# Reshaping a minibinder for a clostridial DNA alkylation repair enzyme

The target is a DNA alkylation repair enzyme from Clostridia, or possibly one domain of it: MDIFKTFYDARDDENAAKMSAYMKNKFPFLGIPKPIRAKLSKDFLKDKKKDKEVHWQFIFQCYDMPEREFHYFALDYLTAVKALLVSNDIDKIEKLIITNQRKDRHRHFKRGDT

The starting minibinder has 74 residues: DDEEIEEYFEELLEIVRQFKKIASKKKKGISKKKLIKFLELILKFFAAAMEGNLDEAEEILEALKEEMEELEEE

A model of the two together, with the target as the first chain:
Amino acid sequence: MDIFKTFYDARDDENAAKMSAYMKNKFPFLGIPKPIRAKLSKDFLKDKKKDKEVHWQFIFQCYDMPEREFHYFALDYLTAVKALLVSNDIDKIEKLIITNQRKDRHRHFKRGDT
Amino acid sequence: DDEEIEEYFEELLEIVRQFKKIASKKKKGISKKKLIKFLELILKFFAAAMEGNLDEAEEILEALKEEMEELEEE
Repeated sequence: MDIFKTFYDARDDENAAKMSAYMKNKFPFLGIPKPIRAKLSKDFLKDKKKDKEVHWQFIFQCYDMPEREFHYFALDYLTAVKALLVSNDIDKIEKLIITNQRKDRHRHFKRGDT
Repeated sequence: DDEEIEEYFEELLEIVRQFKKIASKKKKGISKKKLIKFLELILKFFAAAMEGNLDEAEEILEALKEEMEELEEE
């Protein structure tokens, strides 16, 4: 299953504009409401629970996507596979938070790059 | 409230750093059960902040602070 194609095929430009306006136009959206995102990702996430390890490169790939639903999906994935997390993964979660902050700053008016 | 959301992300980072400090002090390490519980709360807080759900983010933040205090006292 190509989850990126699945999400793009489900995009709704009118709803994307509404969701982006709700977030003060800080992020582009695909327009996929949370319940529909959950439905689209259900089988993908169920299969990922069978994995032996967390696929961190895939998570950062999700954050390379512009649309906010992919960022939400990265956290859906981590939550689904929480039993696979180990202590050292906290460093990668920290990196993900920092990566999210850098993307937010790049998309908004400047707030200082520190 | 852009400024309030940014403050939640800064607090999230501080909580992550505090967790690492507590974990480094424990000679036996943190149990798998406690680790997963704490990481799940961090992920929920992160998601709530990303969605702009500030009331939910605040509730989870309080739960995180309580969990941190329990970890430190062990």

The site is mostly helical, with a hydrophobic stretch that includes target L75, L78, I90 and I97 and is bordered by charged residues. The binder's first helix follows target I90, E94, I97 and Q101, while its second runs from target V86 past K82 to Y72.

All structures and outcomes here come from a computer model, so each ranking is a prediction of binding, not a measurement. Each design is made from, and compared with, the best so far, called the working design.

## 1. M50L

What happens when M50L puts leucine near the end of the binder's second helix? The design ranks about the same, so methionine stays. Leucine lies against target R68, H71, Y72 and L75 just as methionine does, and adds backbone hydrogen bonds to R68 and Y72. Either hydrophobic side chain seems to fit.

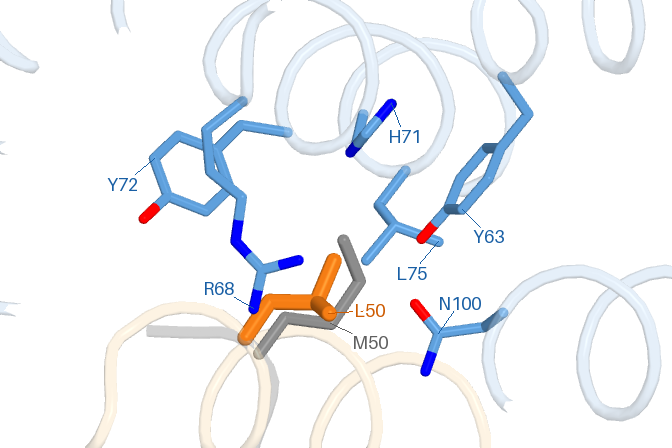
M50L is shown with the old side chain in gray, the new in orange, and target residues including R68, H71, Y72 and L75 in blue. Throughout, dashed lines are the polar contacts of just the one model drawn; some don't hold up in repeat predictions, and the text doesn't count them.

## 2. R17Y, F19I and L43G

How do R17Y, F19I and L43G fare together? They leave the ranking essentially unchanged and are not kept. The binder gives up R17's salt bridge to target E94 and F19's contact with target I90. Glycine loses the leucine's contact with target L78 and only grazes L75. The contacts do not explain why these losses cost so little.

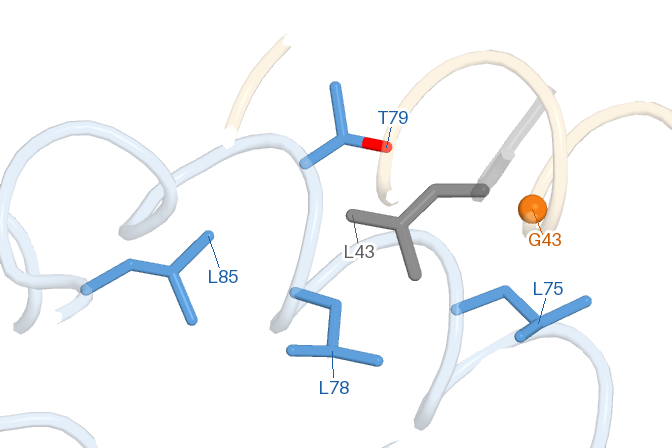
L43G is shown beside target L75, L78, T79 and L85.

## 3. A23V

Does A23V, in the first helix, make a difference? It ranks better and becomes the working design. Alanine has no lasting contact with the target, whereas valine reaches target I90. Binder L35 also gains contact with I90, while binder V16 loses it. Valine's extra methyl groups probably help cover this hydrophobic side chain.

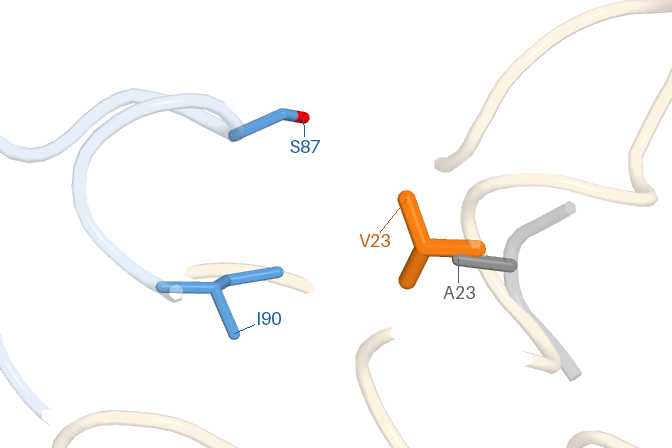
A23V appears next to target S87 and I90.

## 4. I36V, A49I and G52R

What comes of combining I36V, A49I and G52R? The result scores above the working design, and all three mutations carry forward. In a binder loop where glycine made no stable contact, arginine now rests against target M23 and forms a salt bridge with D104, despite the target's positive K26 and R68 nearby. Binder V36 keeps target K82 but loses A83, and position 49 stays off the interface. The arginine is a plausible cause, though it is never tested alone.

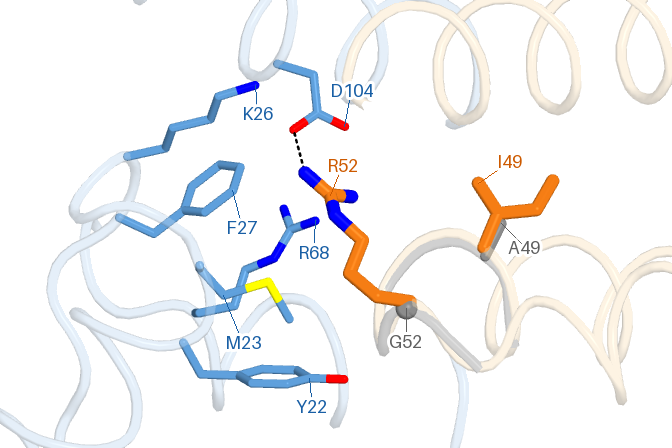
G52R and A49I are shown with target M23, K26, R68 and D104.

## 5. F9N, R17H and L39M

Where do F9N, R17H and L39M land? They come out about level, and the working design stands. Asparagine preserves the contact with target Q101, while histidine loses the salt bridge to target E94. Methionine keeps target L85 and trades I93 for V86, D89 and I90. Gains and losses may cancel.

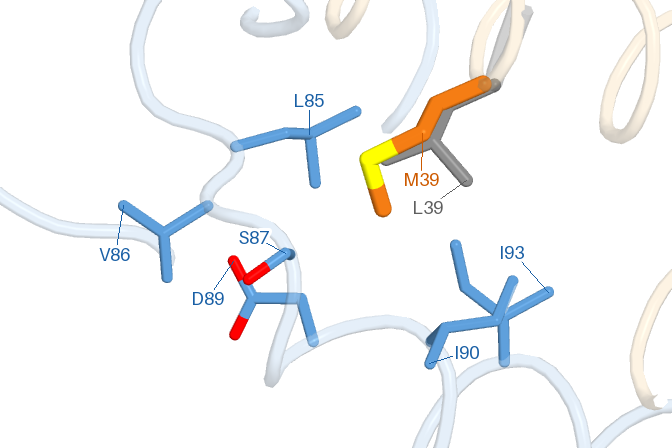
L39M sits among target L85, V86, D89, I90 and I93.

## 6. E6S, L12R and L13F

What if the first helix takes E6S, L12R and L13F? This design ranks far worse and is dropped. Serine loses the glutamate's hydrogen bond to target Q101 and its salt bridge to R105. Arginine loses the leucine's contact with target I97, while phenylalanine retains target I97 and I98 and adds E94. Placing a charge beside a hydrophobic patch may be costly, but any of these mutations could contribute.

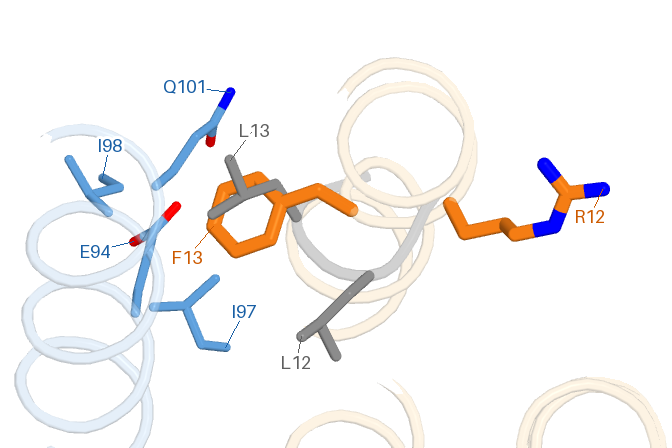
L13F and L12R are drawn with target E94, I97, I98 and Q101.

## 7. D1T, E10H and M50I

How does the binder do with D1T, E10H and M50I? It scores below the working design, which stays. The first two mutations remove only glancing contacts with target K24 and Q101. Isoleucine keeps target Y72 and L75, adding a backbone hydrogen bond to Y72, but loses R68, H71 and N100. Branching close to the backbone may keep it from filling the space that methionine and leucine occupy.

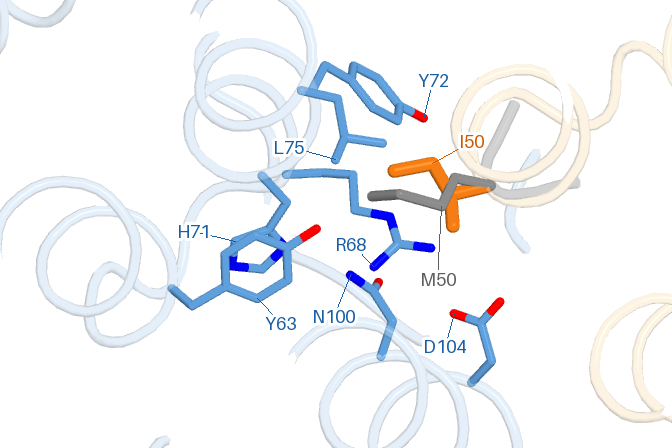
M50I is shown with target R68, H71, Y72, L75 and N100.

## 8. I5T

Does the more polar side chain of I5T matter? The ranking hardly moves, so isoleucine remains. It only brushes target D104, and threonine has no persistent target contact, which suggests a peripheral position.

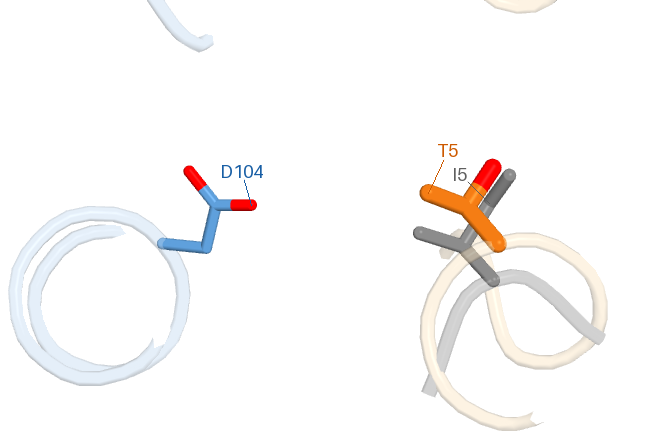
I5T appears near target D104.

## 9. L13M, R17M and F46E

What follows from L13M, R17M and F46E? The design ranks about the same and is set aside. Binder M13 keeps target I97 and I98 and adds E94, while binder M17 loses the salt bridge to E94. Glutamate at 46 still meets target L75 and I97, but no longer L96 or N100. A charge in such hydrophobic company would usually be costly, and the contacts leave this tolerance unexplained.

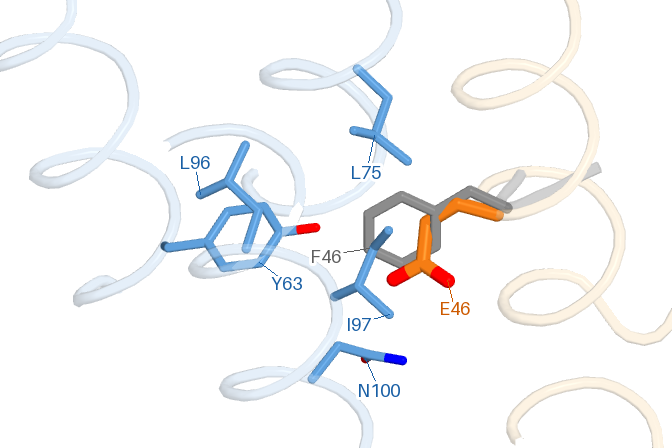
F46E is drawn among target L75, L96, I97 and N100.

## 10. L35F, V36I and M50A

How does the second helix respond to L35F, V36I and M50A? The combination ranks worse and is not adopted. Phenylalanine adds target L85, I90 and I93 to the leucine's V86 and S87, while isoleucine only skims target K82. Alanine keeps just target Y72 from the methionine's broad patch. As in design 7, poorer filling at binder position 50 is a likely cause, though it is not isolated.

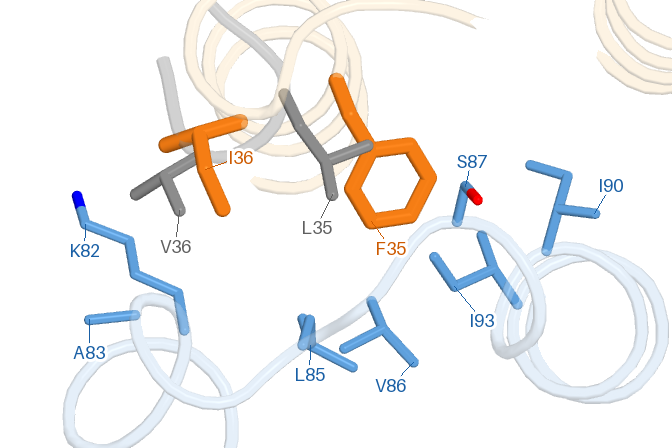
L35F and V36I are shown with target K82, L85, V86, S87, I90 and I93.

## 11. I30L

What does I30L do in the loop between the binder's helices? It makes no appreciable difference and is left behind. Isoleucine makes only faint contact with target S87, and leucine has no steady partner, so little seems to be at stake.

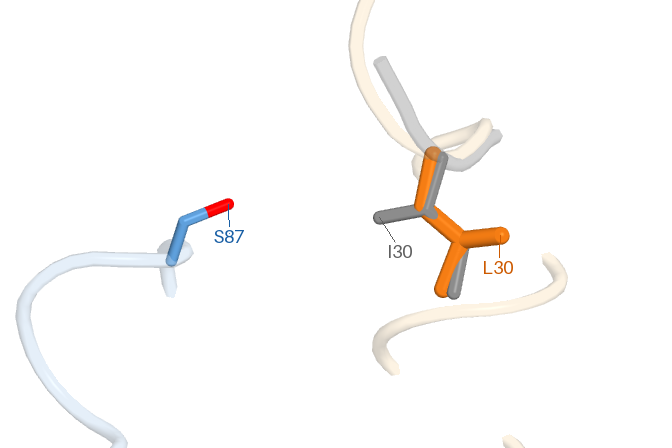
I30L is pictured beside target S87.

## 12. D1A, E10V and K32R

Do D1A, E10V and K32R shift the ranking? It stays about level, and the working design is unchanged. Binder positions 1 and 10 still only graze target K24 and Q101, respectively. Arginine, a hydrogen bond donor like lysine, maintains the bonds to the backbone of target A83 and L85.

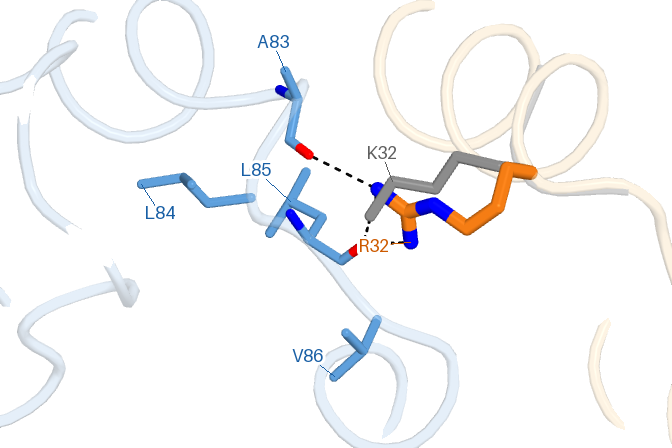
K32R appears with target A83, L84, L85 and V86.

## 13. V16T

What happens when V16T swaps a methyl group for a hydroxyl? The design roughly ties with the working design, so valine stays. Threonine keeps the contact with target E94 and adds I97, probably helped by its similar shape. Elsewhere, binder R52 loses its salt bridge to target D104, a reason not to credit that bridge alone for design 4.

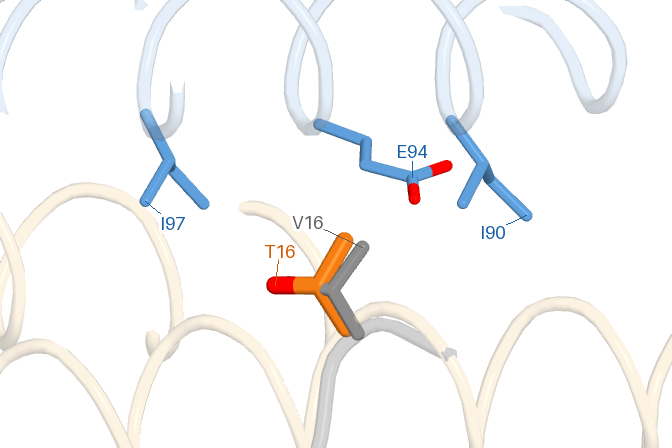
V16T is shown near target I90, E94 and I97.

## 14. E51L

How does removing a charge through E51L play out? The ranking is much the same, and glutamate is retained. Leucine still leans on target Y72 but cannot form the salt bridge to target K34. That bridge appears dispensable, as often happens where water competes for the charges.

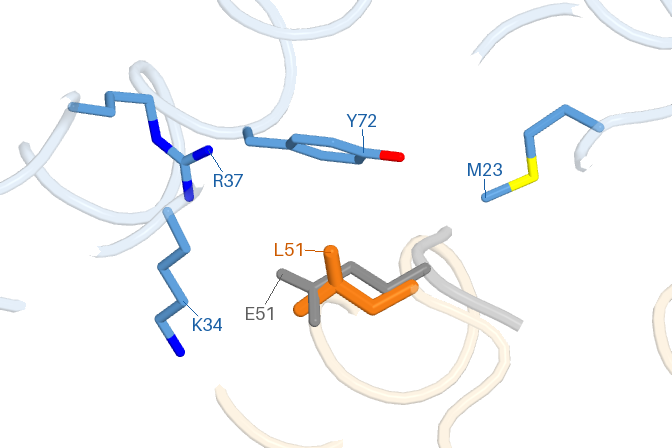
E51L is drawn with target M23, K34, R37 and Y72.

## 15. D2E, E6A and K32R

What is the effect of D2E, E6A and K32R? There is no clear change, and none is kept. Binder E2 holds the salt bridge to target K26 but loses K24 and H108, while arginine again bonds to the backbone of target A83 and L85. Alanine gives up target Q101 and R105, just as serine did in design 6. That earlier fall therefore more likely involves L12R or L13F.

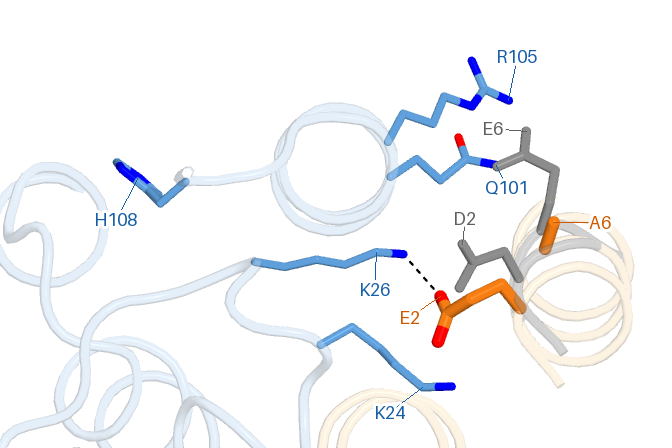
D2E and E6A are shown with target K24, K26, Q101, R105 and H108.

## 16. D2N, L13H and L35V

Where does a design with D2N, L13H and L35V stand? It ranks alongside the working design and does not replace it. Asparagine exchanges the aspartate's links to target K24, K26 and H108 for a hydrogen bond to K26. Histidine keeps target I97, loses I98 and hydrogen bonds to Q101, which may compensate. Valine, like leucine, meets target V86 and S87.

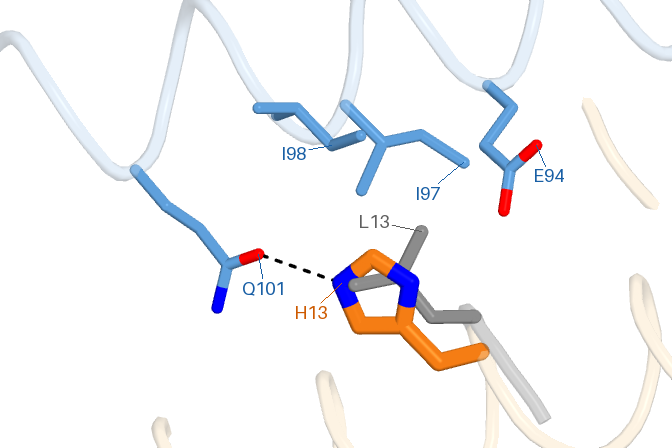
L13H appears beside target E94, I97, I98 and Q101.

## What this target wants from a binder

The best overall is design 4, which carries A23V, I36V, A49I and G52R. It ranks far better than the start, and its interface is predicted with confidence.

Its sequence is: DDEEIEEYFEELLEIVRQFKKIVSKKKKGISKKKLVKFLELILKFFAAIMERNLDEAEEILEALKEEMEELEEE

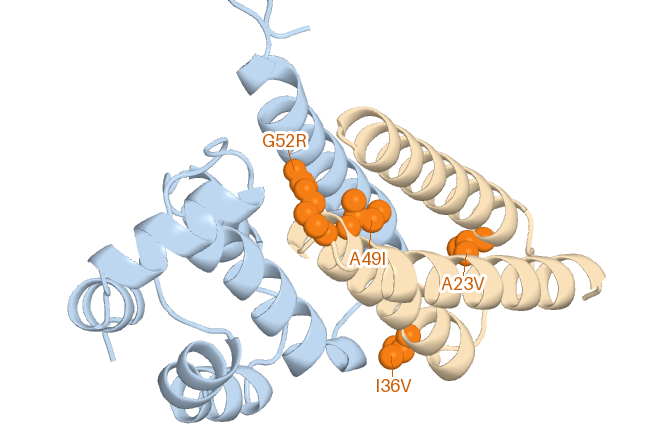
The whole final complex shows the target in pale blue, the binder in pale orange, and the side chains changed by A23V, I36V, A49I and G52R as orange spheres.

The predictions favor well-fitted hydrophobic side chains at both ends of the site. Valine at binder position 23, against target I90, is the only gain traced to a single mutation. At binder position 50, methionine or leucine suits the patch formed by target R68, H71, Y72 and L75. Between them, binder L12 and L13 cover target I97, although position 13 also accepts methionine or histidine in the combinations tried.

Among polar residues, arginine at binder position 52, reaching target M23 and D104, is favored as part of a set with V36 and I49. Either lysine or arginine at binder position 32 can bond to the target backbone. The salt bridges from binder D2, E6, R17 and E51 look less important, since each disappears in some design that ranks about the same.

The predictions argue against alanine or isoleucine at binder position 50, and against arginine at 12 together with phenylalanine at 13. Both cautions are inferred from designs with several mutations, so the cost of each substitution alone remains uncertain.